# Shaping a minibinder against Clostridium UreE

Our target is the urease accessory protein UreE from Clostridium, possibly just one domain of it. UreE proteins help deliver nickel to urease.

Here is the target sequence: MALYKVFVVTADTMAEMGKIAHSLGNRHLPAQFQDGKMLLQYDERIEEILKSAHIEYKLDEVSLEVAFRDIDSDHIH

And here is our starting minibinder, 72 residues long: MKDKKVSPADMKRIHEAVDEVFERRGITDEFLELKVRGYAYVLAYGDGDVNFDSENAAEVKEVAREVVEALQ

Co-folded model of the target and the binder:
């Protein structure tokens, strides 16, 4: 069973989580939701986005129900 | 409405409503879905006065409102 390196986004409230999800959608960043957690694919450029937006996250390794799709590099540059 | 703590049950409820609305509308855009999901969290569980800036804000708002109606 393969483990995937991911960012686990943390938020206190549903509204805060919603603001984060909307922001990620605007940036065309894939996200998965598993066990009440929002998961993002590990990428140093994504980490920079999370830091600059002051989004709380932790790094983890998890088994995924569905593998992440390849990130569209045209939207991350 | 009061800011509610994140819970797996509430996330599941919203995701099921989003799936229902998107299937009904024939929408398959995963990033539109993520934006709608986010706005629906705010509308359903937040104070409802947050203004989201996005290229398709009107569509996101319209679909998210329908999602919240499906929850009720």
């Amino acid at each position: 069973m393969a483990l995937y390196k991911v960012f686990v986004v943390t938020a206190d409230t549903m509204a805060e989580m919603g603001k984060i999800a909307h922001s990620l959608g605007n940036r065309h960043l894939p996200a998965q939701f598993q066990d009440g957690k929002m998961l993002l694919q590990y990428d140093e450029r994504i980490e920079e986005i999370l830091k600059s937006a002051h989004i709380e996250y932790k790094l983890d390794e998890v088994s995924l129900e569905v593998a992440f799709r390849d990130i569209d590099s045209d939207h991350i540059h | 409405m009061k800011d509610k703590k994140v819970s797996p049950a509430d996330m599941k409820r919203i995701h099921e409503a989003v799936d229902e609305v998107f299937e009904r509308r024939g929408i398959t855009d995963e990033f539109l879905e993520l934006k709608v999901r986010g706005y629906a969290y705010v509308l359903a569980y937040g104070d409802g006065d947050v203004n989201f800036d996005s290229e398709n804000a009107a569509e996101v708002k319209e679909v998210a409102r329908e999602v919240v109606e499906a929850l009720q």

The site centers on a target helix running from M14 to N26. Just before it comes a loop with A11, D12 and T13, and after it a loop from H28 to A31. Target F33, D35, G36, K37 and R69 lie nearby. The binder meets this surface with two helices and their flanking loops.

Every structure and binding outcome we discuss is a computer prediction, and none comes from an experiment. Each design is built on, and compared with, the best one so far, which we call the current lead.

## D3A+E30T

Let's begin with a pair of substitutions. Binder D3, in the opening loop, only grazes target T13, while E30, in the second helix, forms a salt bridge with target R69.

Together they are predicted to destabilize the complex, so we keep the starting design. A3 rests against T13, and T30 makes a hydrogen bond to R69 in place of the salt bridge. Giving up that charge pairing may be costly, but we cannot separate the two substitutions.

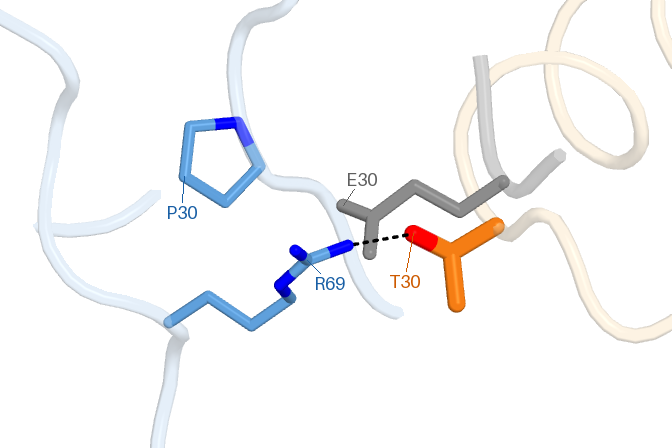
E30T beside target P30 and R69, with the old side chain in gray, the new one in orange and target residues in blue. Here and below, any dashes link polar atoms that lie close in one sampled model; the text goes by what most predictions agree on, which may be fewer bonds.

## F31I+V42R

Both positions belong to the binder's second helix. F31 lies across target H28, L29 and P30, and V42 sits against target A15 and G18.

Predicted affinity decreases, and the pair is dropped. I31 reaches only H28, while R42 leaves A15 and touches G18 and K19. Isoleucine may cover the loop less well than a ring, and arginine brings positive charge beside a target lysine. Either could be responsible.

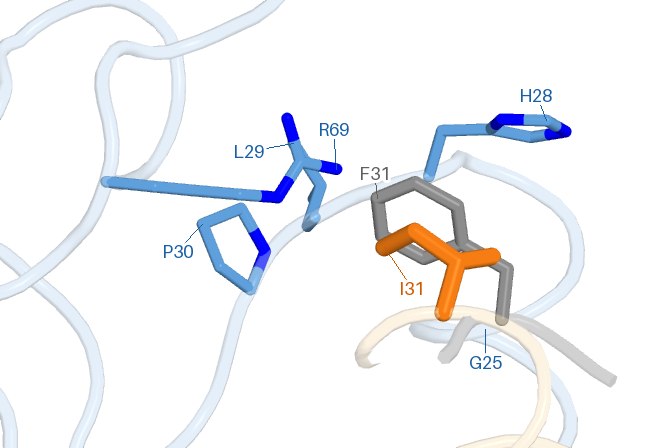
F31I near target G25, H28, L29, P30 and R69.

## L34Q

Binder L34, also in the second helix, nestles among target A21, L24, G25, A31 and F33. Now we put a polar glutamine there.

Predicted affinity is essentially unchanged, so the current lead stays. Q34 still touches G25 and forms hydrogen bonds to the target backbone at A21, L29 and A31. Those bonds plausibly make up for the lost hydrophobic packing.

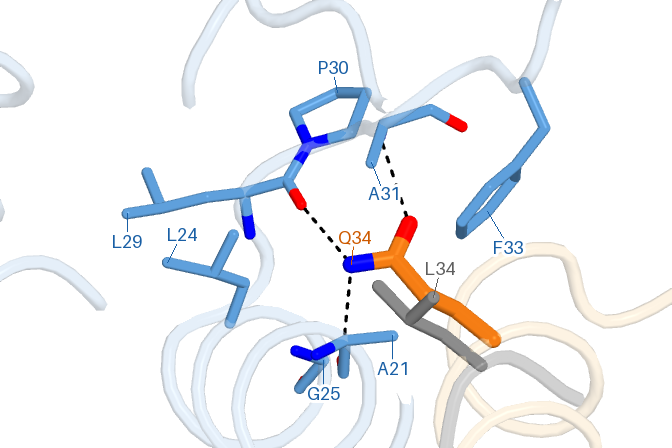
L34Q among target A21, L24, G25, L29, P30, A31 and F33.

## F52M+S54D

We move to the loop after the binder's second helix. F52 leans on target K19 and H22, and S54 just brushes target H22 and N26.

The complex is predicted to be about as stable as before, and neither substitution is kept. M52 holds on to H22 alone, while D54 hydrogen-bonds to H22 and meets N26. A gain at one position may be offsetting a loss at the other.

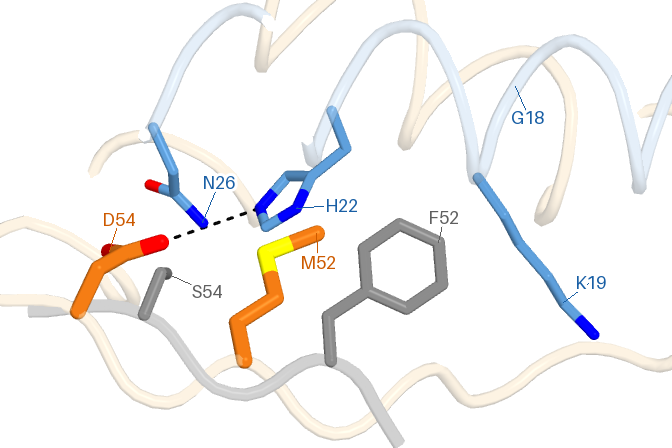
F52M+S54D near target G18, K19, H22 and N26.

## D10P

Binder D10 sits early in the first helix, against target M14.

Proline here is predicted to stabilize the complex, and this design becomes the current lead. P10 keeps the M14 contact. Elsewhere, binder Y41 gains a contact with target F33 as binder H15 loses its own. A nonpolar ring probably suits methionine better than a carboxylate does, and proline is often comfortable in a helix's first turn.

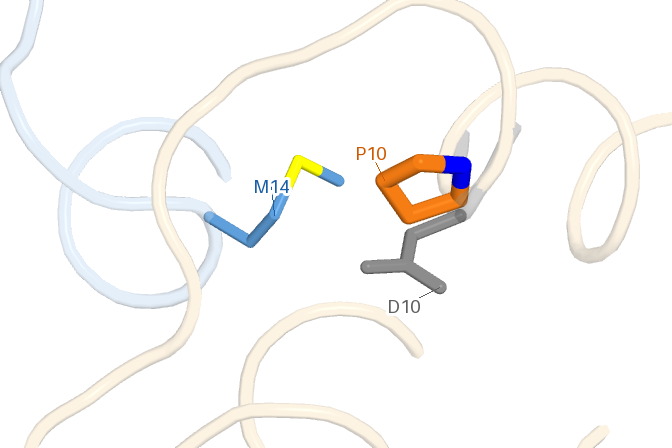
D10P beside target M14.

## V42A

Back to binder V42, which faces target A15 and G18, this time with alanine.

Predicted affinity increases, so we carry V42A forward alongside D10P. A42 touches only A15, and binder F52 now reaches target G18. Alanine and glycine leave the target surface rather flat here, and a smaller binder side chain may let the helices settle together while making room for F52.

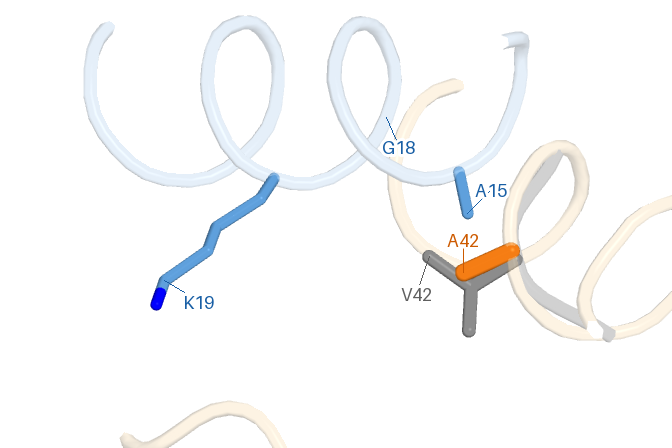
V42A facing target A15, G18 and K19.

## D53P

Binder D53, next to F52 in the loop, makes a backbone hydrogen bond to target N26.

With proline, predicted affinity holds level, and we stay with the current lead. P53 makes the same bond. Since it comes from the main chain, the aspartate side chain appears dispensable.

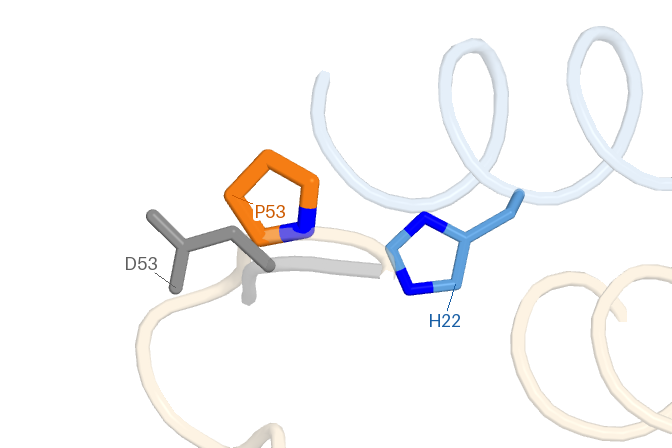
D53P near target H22.

## F52L

In the current lead, binder F52 covers target G18, K19 and H22. What does leucine do there?

It is predicted to destabilize the complex greatly, and we set it aside. L52 retains K19 and H22 but misses G18. Binder A42 also loses target A15, and binder M11 loses target M14 and M17. The flat ring seems to help seat the binder along the target helix. Methionine was tolerated earlier, but it came with S54D and with valine still at position 42.

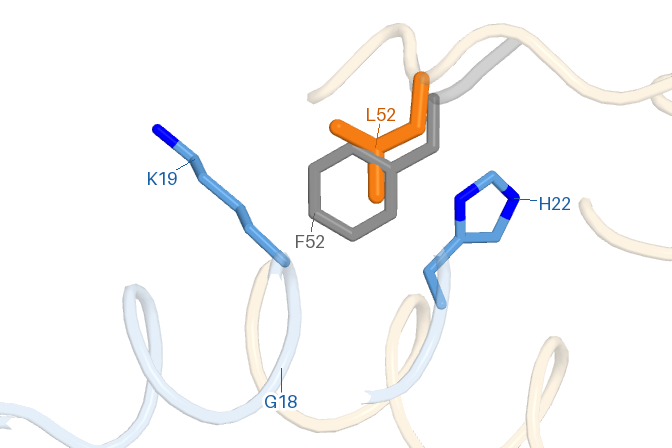
F52L against target G18, K19 and H22.

## V6L

Binder V6, in the opening loop, tucks against target A11, T13, M14 and M17, and pairs backbone to backbone with target D12.

Leucine lowers predicted affinity, so valine stays. L6 keeps all those contacts, but binder P8 loses target D35 and binder M11 loses target M17. The longer side chain may be nudging the neighboring helix out of position.

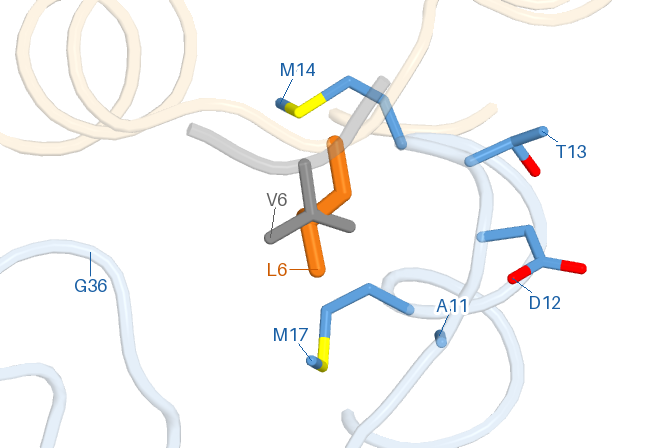
V6L among target A11, D12, T13, M14, M17 and G36.

## K5P

Next door, binder K5 only skims target D12, T13 and M14.

Proline has no appreciable effect on predicted stability and is not adopted. P5 skims the same residues. The lysine apparently contributes little, and the loop seems able to accept proline's restricted backbone.

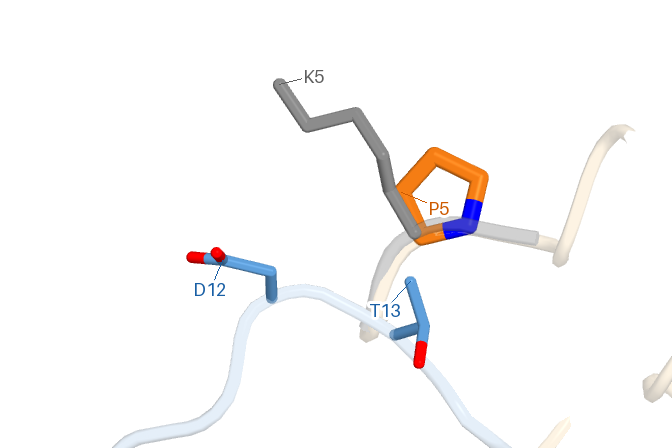
K5P beside target D12 and T13.

## A42E

Binder A42 touches just target A15. We replace it with glutamate.

This design is predicted to destabilize the complex, and we keep alanine. E42 touches A15 and K19, but forms no salt bridge with the lysine. Binder F52 loses target G18, and binder D53 loses its bond to target N26. Crowding is the likely problem, consistent with the results for valine and arginine.

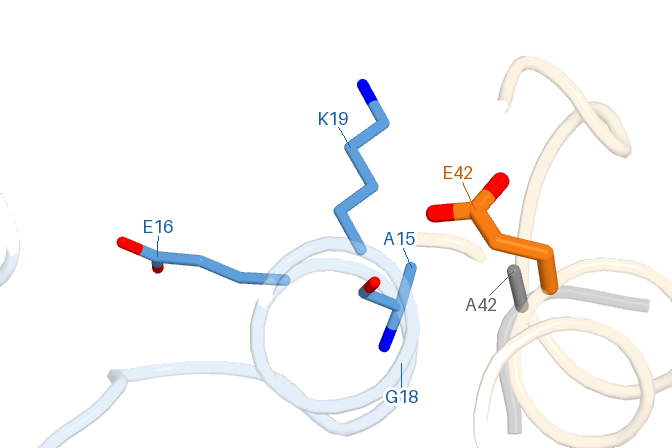
A42E facing target A15, E16, G18 and K19.

## V6W

We return to binder V6, in its niche among target A11, T13, M14 and M17, and try tryptophan.

Predicted affinity decreases sharply, and the current lead stands. W6 keeps the backbone pairing with target D12 and adds a hydrogen bond to the backbone of target G36. However, it loses A11, and binder M11 comes away from target M14 and M17. The bulky ring probably displaces more useful packing than the new bond can repay.

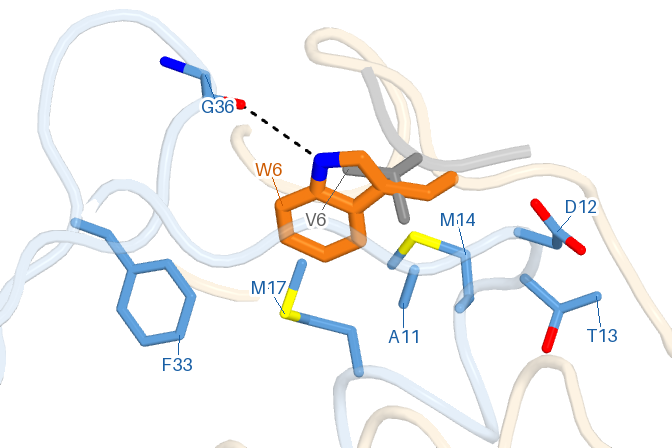
W6 replacing V6 among target A11, D12, T13, M14, M17, F33 and G36.

## K5R

Binder K5, lightly touching target D12, T13 and M14, now becomes arginine, which preserves the charge.

The predicted complex is neither more nor less stable to any clear degree, so lysine remains. R5 makes the same glancing contacts. As with proline, the side chain seems to matter little.

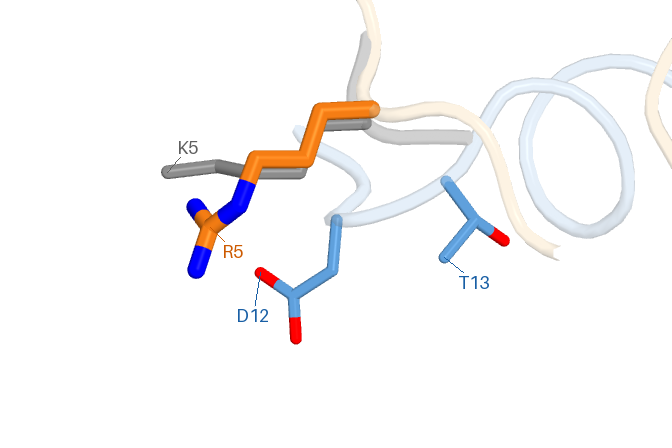
K5R beside target D12 and T13.

## V6Q

Now glutamine replaces binder V6, whose side chain meets target A11, T13, M14 and M17 while its backbone pairs with target D12.

The substitution is predicted to destabilize the complex severely and is discarded. Q6 has no consistent contact with the target. Binder K4 loses its backbone bond to target M14, and binder P8 leaves target D35 and G36. A compact hydrophobic side chain appears to anchor this whole stretch.

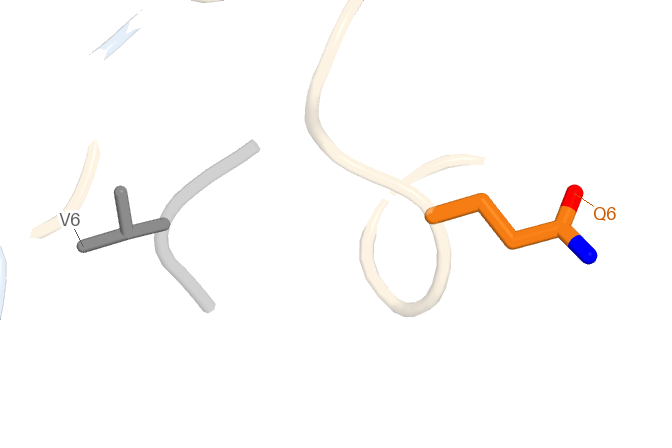
V6Q, with the earlier binder overlaid on the new pose.

## L34K

Binder L34 fills the hollow formed by target A21, L24, G25, A31 and F33. Here we introduce lysine.

A large decrease in predicted affinity follows, and leucine stays. No reliable pose emerges, so we cannot describe new contacts. Neutral glutamine could satisfy itself against the target backbone, whereas burying a full charge here is probably too expensive.

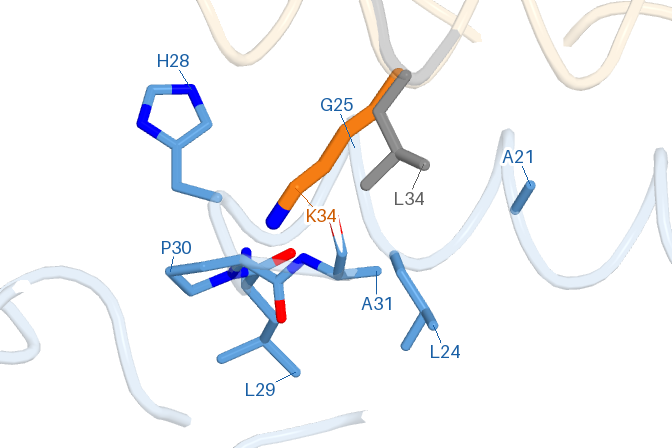
L34K overlaid on the earlier design's pose, among target A21, L24, G25, H28, L29, P30 and A31.

## F31M

Binder F31 spans target H28, L29 and P30, and this time it changes on its own.

Methionine is predicted to destabilize the complex, so we retain phenylalanine. M31 reaches H28 and L29 but not P30, which isoleucine also missed. Aromatic rings often pack well against proline, and that may be what both replacements lack.

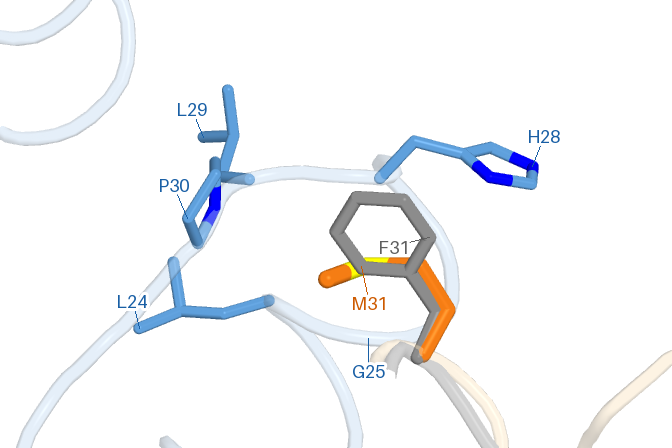
F31M near target L24, G25, H28, L29 and P30.

## D3I

Binder D3 makes only passing contact with target T13. We swap it for a hydrophobic isoleucine.

Predicted affinity goes down, and the substitution is left behind. I3 settles onto T13, as alanine did, while binder V6 loses its backbone pairing with target D12. Closer packing at position 3 may pull the loop away from a more valuable arrangement.

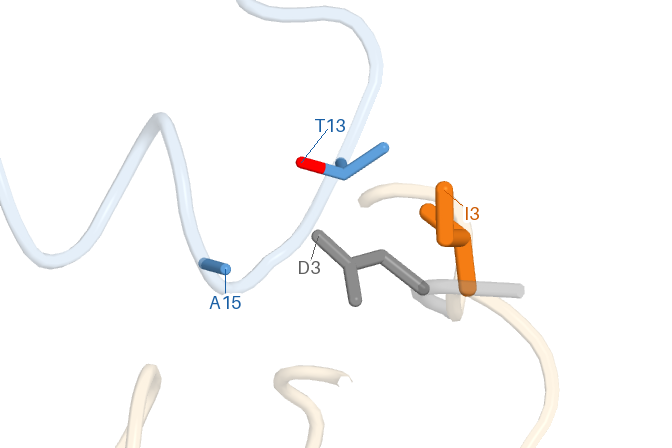
D3I near target T13 and A15.

## D3N+H15E

Here binder D3, which grazes target T13, becomes asparagine. Binder H15, in the first helix and without a lasting target contact in the current lead, becomes glutamate.

The pair is predicted to stabilize the complex and gives us a new current lead. N3 still only grazes T13, and E15 makes no consistent contact. Binder V6 even loses target A11, and binder M11 loses target M17. The contacts do not explain the gain, and we cannot credit either substitution alone.

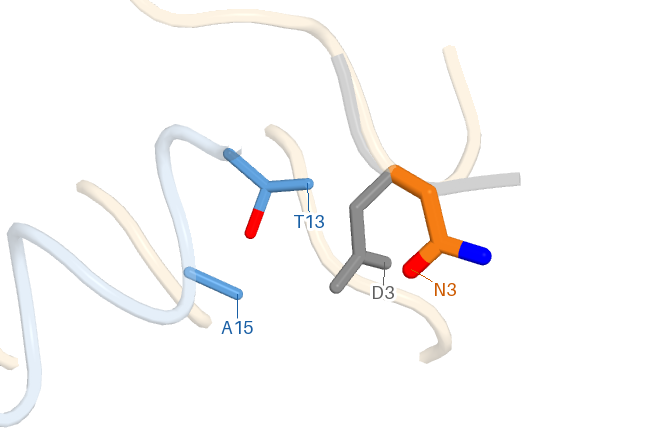
D3N near target T13 and A15.

## What this target wants

The best design overall carries D3N+D10P+H15E+V42A. Its predicted affinity is far higher than that of the starting design, and its interface is modelled with confidence.

Here is its sequence: MKNKKVSPAPMKRIEEAVDEVFERRGITDEFLELKVRGYAYALAYGDGDVNFDSENAAEVKEVAREVVEALQ

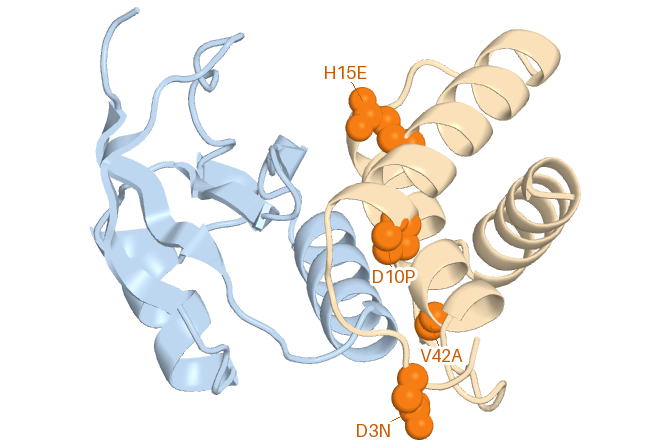
The whole final complex, with the target in pale blue, the binder in pale orange and side chains that differ from the start as orange spheres.

So what do the predictions favor? Around target M14, they favor nonpolar packing. Binder V6 anchors the opening loop, supported by backbone bonds from binder K4 and V6, and leucine, tryptophan and glutamine all fare worse there. Proline beats aspartate at binder position 10. Binder M11, Y41 and Y45 complete this patch, though we never vary them.

Along the target helix, the predictions favor a small alanine at binder position 42 and phenylalanine at 52. Position 34 takes leucine, or a neutral glutamine that bonds to the backbone. Binder F31 is best left aromatic over the target's H28 to P30 loop. The best design also retains binder E30's salt bridge to target R69 and binder K35's hydrogen bond to target N26, although neither is tested in isolation.

Binder positions 5 and 53 tolerate the substitutions we see, and position 3 seems best kept polar. Above all, the predictions argue against bulk at binder positions 6 and 42, a polar side chain at 6, lysine at 34 and leucine at 52.